Client: The target is the DUF4878 domain-containing protein from Carbonactinospora thermoautotrophica.

Target sequence: MFRGGRQAVTLAVCGLAVAACGGAPGEAKGEKGVRDAVTAFARALVDDDPKAACDQLTDNAKRNAMATFHADTCEKAMERLAASLHDSTRKQAEDVPIAQVKIDGGNASVVFATKFIGEQDFDLKRVDGRWLLDDID

Starting minibinder sequence: MSEEEAEKEKIKKYEQKMKFLLYKIYKLLEKVKKKKNLSEEEKKQLERLEEYYKFYQEIILKNGEFLNEEEWKNIRKGLKFIYSELEKIAQ

Folding the sequences together gives this model.
């Protein structure tokens, strides 16, 4: 990658800026989209941005999160999840330990090298041109 | 075995497994509460995790027979999360 003064705010711009020009995380059709969806969800938890976390979930995953964290909205469920994370889990979320991505049509799974938020894998579905997390916890 | 009987047997297995996981979490909570060097953040996390544990304990012990498979799967995910985060505090 180039360096120089133009790098100033290219931090979000490099390869990621190309994805940003393409829209929301998860829009890419292949493995990149699946990885982007999982990474965006994990980043949202670390950034205490429950709306962004919920935007990466299917309706099914939102309902399950609400049940799991005893909350009446997805955003409250994500707030509770984030507030319950150990610092080591928050550090793990900065570089989610994805070992494998499996894609079968409109379904995908991500297998972690080590458990992430208590789970060995996440399941995703492609909904309206976007990969969304369908089964997290 | 009928489809209804198979479903009831599956639910009973979930309930038994989750009661055992509740016990494991209880033991881990006892261990974590004995630590004297918890950070302020870990103390807050412990309070939140114990709150969720007590919520699940009440649901499982009082309402377990009325829960369907999807509800049990969500409980399992919640309990696994609690256990995993408590282990990190226990280190």

Consultant: All the structures and binding outcomes here are computer predictions, not measurements.

Client: What does Phe55Tyr, in the binder's second helix, do?

Consultant: It is predicted to be helpful, and the variant becomes the incumbent, the best design so far. Phe55 rests against target His70. Tyrosine keeps that contact and adds a hydrogen bond to the histidine, which plausibly explains the gain. Binder Lys77 also picks up target Ile136.

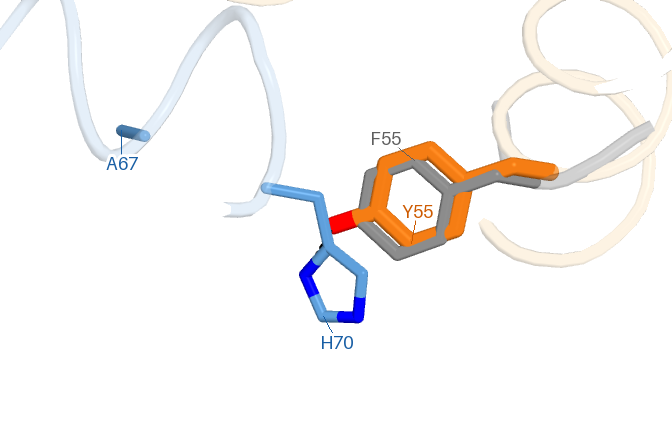
Phe55Tyr beside target Ala67 and His70, with the old side chain gray, the new one orange and target residues blue. Each close-up shows one of several predicted models, with close polar atoms joined by dashes; a bond that most other predictions lack is treated as absent in the text.

Client: And Asn74Gln, in the third helix?

Consultant: That is predicted to be harmful, so Asn74 stays. Asparagine touches target Asn64, while the longer glutamine also reaches Ala67 and hydrogen-bonds to Thr68 and the Asn64 backbone. However, binder Tyr52 loses target Arg80, Tyr55 its hydrogen bond to His70, and Lys77 its contact with Ile136. Those losses may outweigh the local gains.

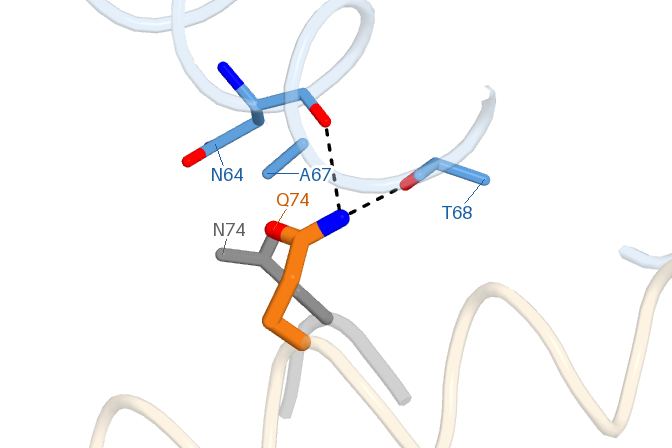
Asn74Gln with target Asn64, Ala67 and Thr68.

Client: What about Gln45Phe, in the second helix?

Consultant: It is predicted to be very harmful and is dropped. Gln45 lies against target Ser84 and His86 and hydrogen-bonds to the Ser84 backbone. Phenylalanine is bulkier and cannot make that bond, though the variant has no reliable modelled placement to confirm either cause.

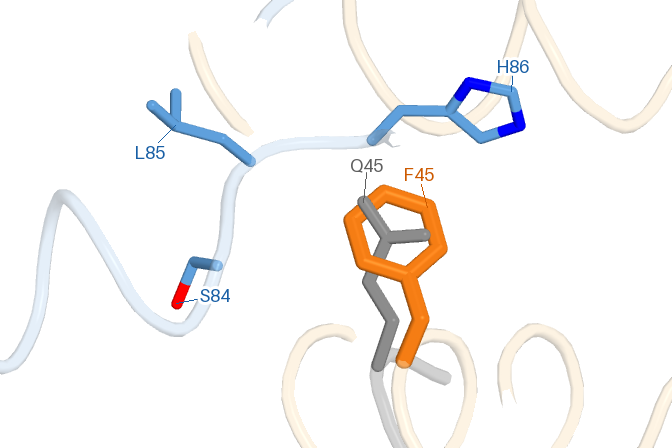
Gln45Phe with target Ser84, Leu85 and His86.

Client: How does Phe81Val fare, in the third helix?

Consultant: It comes out as harmless in the prediction, with no real gain, so Phe81 stays. The ring sits among target Phe69, Leu81, Ser84, Leu85 and Ile117, a largely hydrophobic patch. Valine keeps only Ile117, while binder Asn74 gains a backbone hydrogen bond with target Thr68. The contacts don't readily explain why so much lost packing costs so little.

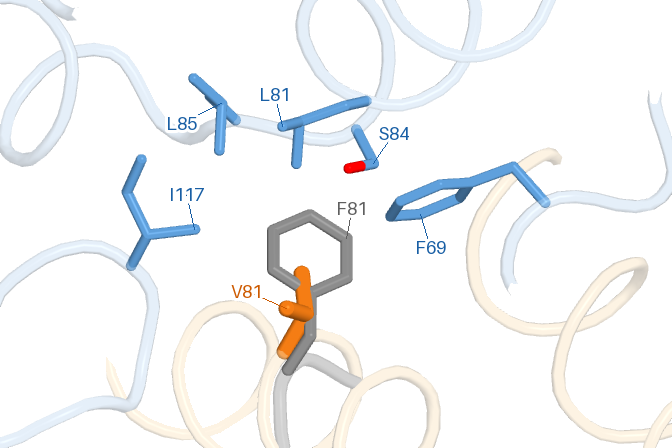
Phe81Val with target Phe69, Leu81, Ser84, Leu85 and Ile117.

Client: What happens with Lys77Ser and Gly78Asn together, in the same helix?

Consultant: The pair is predicted to be severely harmful, and neither is kept. Lys77 forms a salt bridge with target Asp135 and touches Ile136, while Gly78 just grazes target Thr68. The variant's pose is uncertain. Losing the charge or crowding the glycine's site could be responsible, and this round cannot separate them.

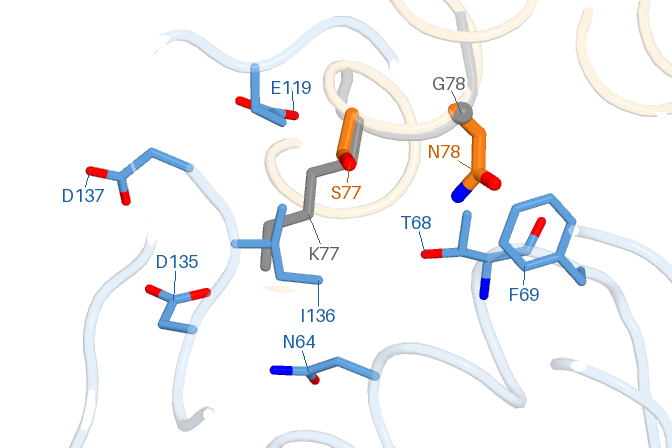
Lys77Ser and Gly78Asn laid onto the earlier design's pose, near target Thr68, Asp135 and Ile136.

Client: And Phe81Tyr?

Consultant: This mutation is predicted to be very harmful, so the incumbent stands. No dependable pose emerges. Tyrosine adds only a hydroxyl, but burying it near target Phe69, Leu81 and Leu85 may be costly. Given the valine result, the patch seems to tolerate a smaller nonpolar group better than a longer, polar-tipped one.

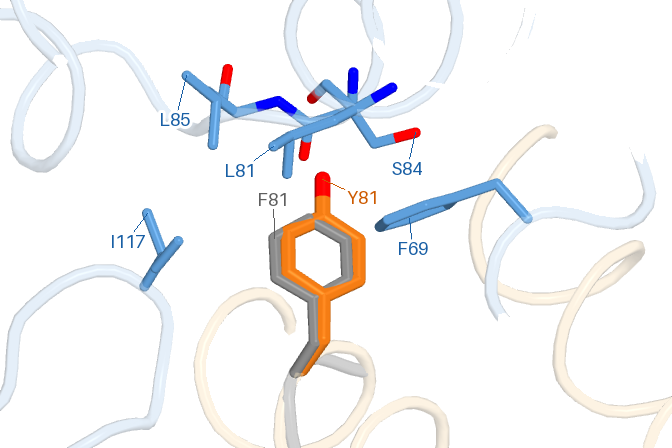
Phe81Tyr laid onto the earlier design's pose, among target Phe69, Leu81, Leu85 and Ile117.

Client: What does Lys88Pro do, near the end of the third helix?

Consultant: It is predicted to be harmful and is set aside. Lys88 leans on target His86 and hydrogen-bonds to Thr89. Proline's side chain cannot make that bond, and it tends to disrupt helices. Either could matter, but the variant cannot be placed with confidence.

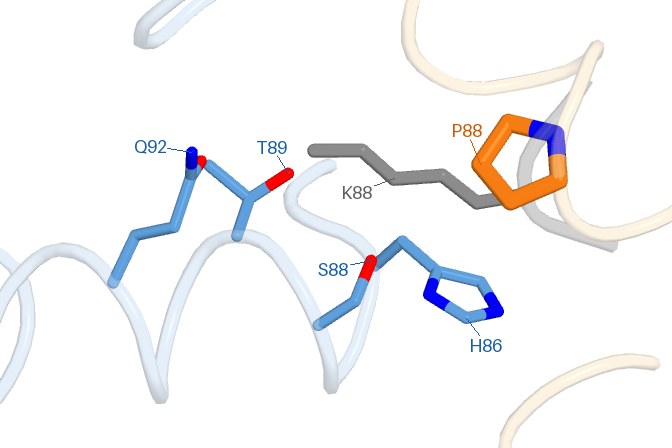
Lys88Pro with target His86, Ser88, Thr89 and Gln92.

Client: Suppose Gln45Glu is combined with Phe81Tyr?

Consultant: Together they are predicted to be highly harmful, and both are discarded. The new contacts are uncertain. Glutamate lacks the amide donor that Gln45 probably offers the target's Ser84 backbone, but Phe81Tyr was already very damaging alone, so glutamate's share is unknown.

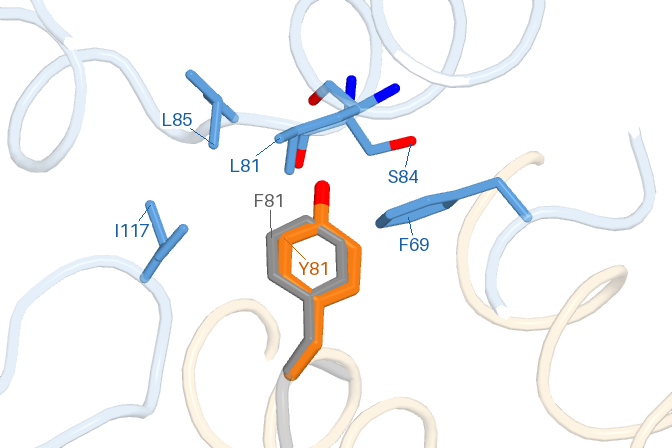
Phe81Tyr in the double variant, laid onto the earlier design's pose, with target Phe69, Leu81, Ser84, Leu85 and Ile117.

Client: What about Gly78Ser by itself?

Consultant: Even that small addition is predicted to be very harmful, so Gly78 remains. Glycine only brushes target Thr68, and the serine variant finds no convincing pose. The helix may approach the target too closely here to leave room for a side chain.

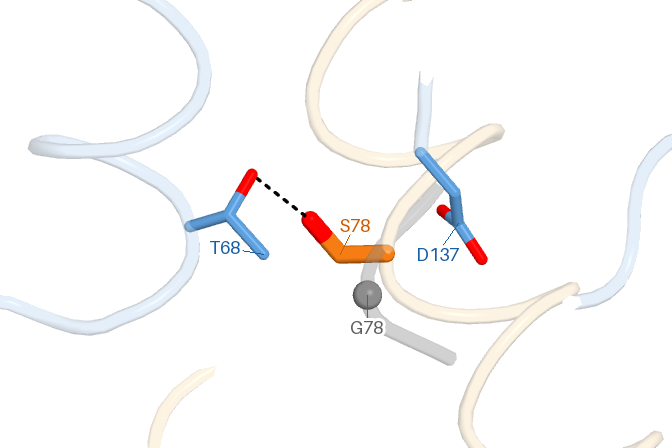
Gly78Ser with target Thr68 and Asp137.

Client: How does Tyr52Met turn out, in the second helix?

Consultant: It is predicted to be helpful and joins Tyr55 in the incumbent. Tyrosine lies against target Arg80, whereas methionine contacts Phe69. A flexible, nonpolar side chain probably suits the edge of that hydrophobic patch. Binder Asn74 also gains contact with target Ala67.

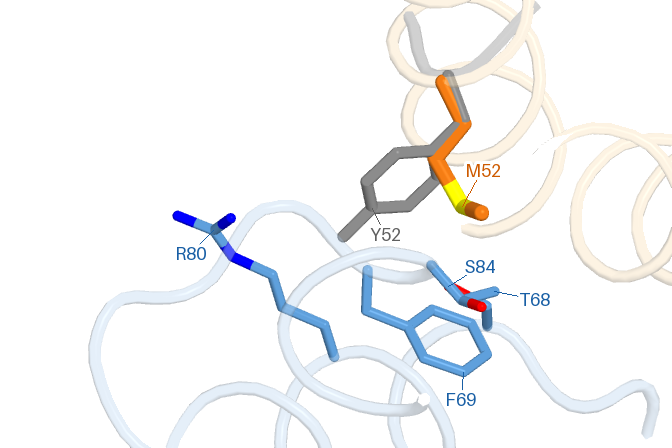
Tyr52Met with target Thr68, Phe69, Arg80 and Ser84.

Client: With Met52 in place, what does Phe81Val do?

Consultant: Again it is predicted to be harmless but no better, and Phe81 is retained. Of the ring's target contacts, valine now keeps only Leu81, and the backbone hydrogen bond between binder Asn74 and target Thr68 reappears. An aromatic ring seems dispensable here.

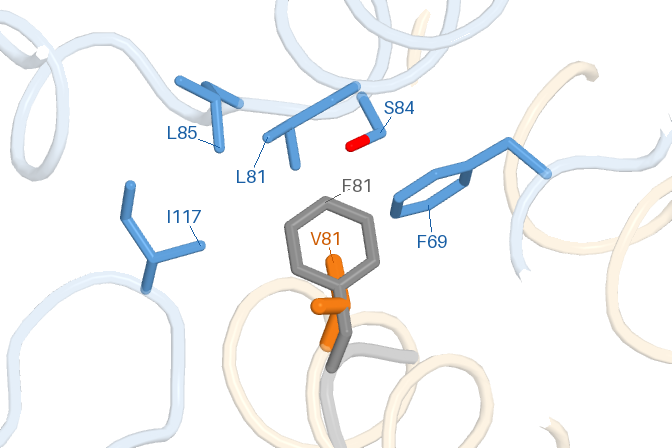
Phe81Val with target Phe69, Leu81, Ser84, Leu85 and Ile117.

Client: And Gln45Thr with Gly78Thr?

Consultant: That combination is predicted to be very harmful and is not carried forward. In the incumbent, Gln45 touches target Ser84, Leu85 and His86 and bonds to the Ser84 backbone, while Gly78 skims Thr68. Threonine may be too short at 45 or too bulky at 78, but the pose is unreliable and neither mutation is isolated.

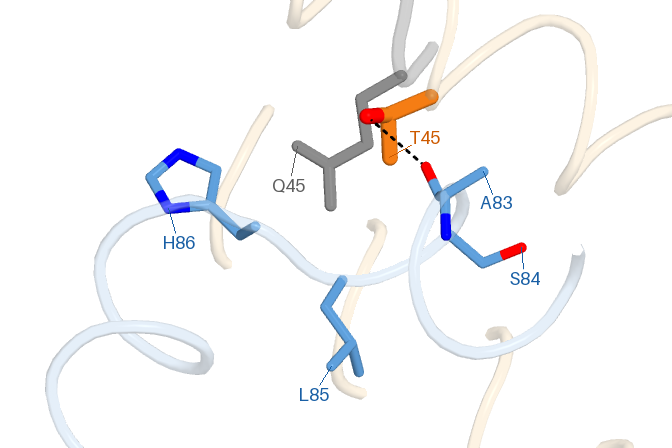
Gln45Thr with target Ala83, Ser84, Leu85 and His86.

Client: What comes of Glu3Pro, in the first helix, together with Lys77Phe?

Consultant: The pair is predicted to be helpful, giving a new incumbent. Position 3 has no persistent target contact before or after. At 77, the salt bridge to target Asp135 gives way to a ring lying against Thr68, Phe69 and Glu119, while binder Asn74 loses target Ala67. Added packing around Phe69 is a plausible cause, though neither mutation can be credited separately.

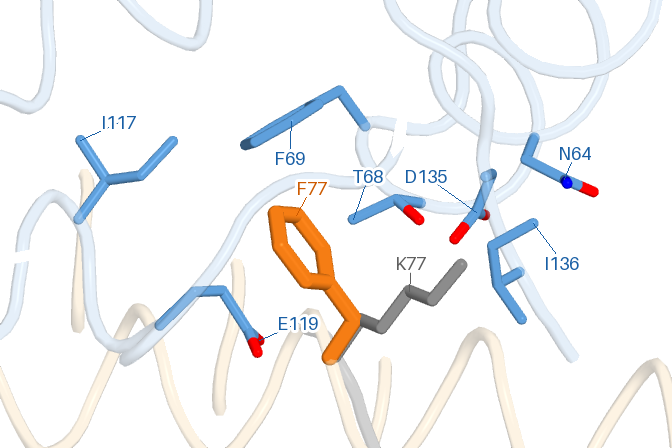
Lys77Phe with target residues including Thr68, Phe69, Glu119 and Asp135.

Client: What about Ser84Ala, in the binder's third helix?

Consultant: It is predicted to be harmless, with no advantage, so the incumbent is unchanged. Serine and alanine both make only glancing contact with target Gly118, suggesting that the hydroxyl contributes little.

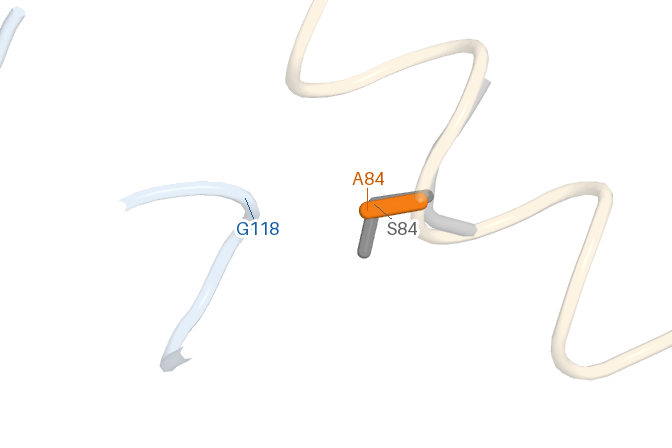
Binder Ser84Ala beside target Gly118.

Client: How about Glu41Asp in the second helix with Glu70Gln in the third?

Consultant: This round is predicted to be helpful, and both mutations are kept. Glu70 hardly reaches target Asn64, whereas glutamine settles against it and forms a hydrogen bond. Glu41 has no lasting contact, and aspartate sits near the like charge of target Asp87, which looks unfavorable. The amide pairing may explain the gain, but it is not tested alone.

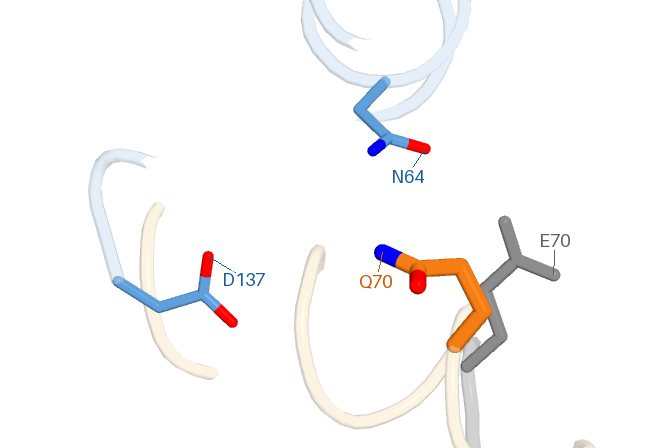
Glu70Gln with target Asn64 and Asp137.

Client: And Glu42Gln in the second helix with Glu85Arg in the third?

Consultant: These are predicted to be severely harmful together, so both glutamates stay. Glu42 touches and hydrogen-bonds to target His86. Glu85 contacts target Leu85 and Thr89, bonding to Thr89 and the His86 backbone. The variant has no trustworthy pose. Arginine reverses the charge and replaces acceptors with donors, which could break this network, but Glu42Gln may contribute too.

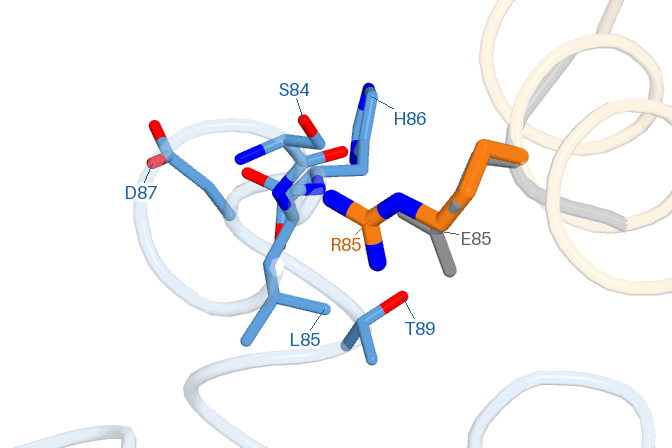
Glu85Arg laid onto the earlier design's pose, near target Leu85, His86, Asp87 and Thr89.

Client: Which design is best overall?

Consultant: The one carrying Glu3Pro, Glu41Asp, Tyr52Met, Phe55Tyr, Glu70Gln and Lys77Phe. Its predicted binding is far better than the starting design's, and its interface is modelled with confidence.

Final sequence: MSPEEAEKEKIKKYEQKMKFLLYKIYKLLEKVKKKKNLSEDEKKQLERLEEMYKYYQEIILKNGEFLNEQEWKNIRFGLKFIYSELEKIAQ

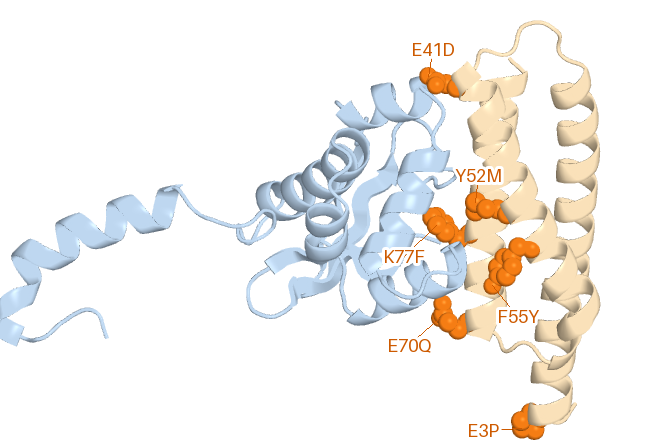
The whole final complex, with the target pale blue, the binder pale orange and side chains that differ from the start as orange spheres.

Client: So what does this target want from a binder?

Consultant: The predictions favor a nonpolar center built from the binder's second and third helices. Met52, Phe77 and Phe81 all meet target Phe69, and valine is tolerated at 81.

Around that center, they favor hydrogen-bonding side chains: binder Tyr55 for target His70 and, less certainly, Gln70 for Asn64. Binder Glu42, Gln45, Glu85 and Lys88 engage the target's stretch from Ser84 to Thr89. Binder Arg48 and Tyr56 bond to the target backbone, and Arg76 and Lys80 form salt bridges with target Asp137 and Glu119, though no round tests those positions.

The predictions also favor keeping glycine at binder position 78, and avoiding tyrosine at 81, phenylalanine at 45, proline at 88, and Glu42Gln combined with Glu85Arg. They disfavor glutamine at 74 too, where new local bonds come with losses elsewhere in the interface.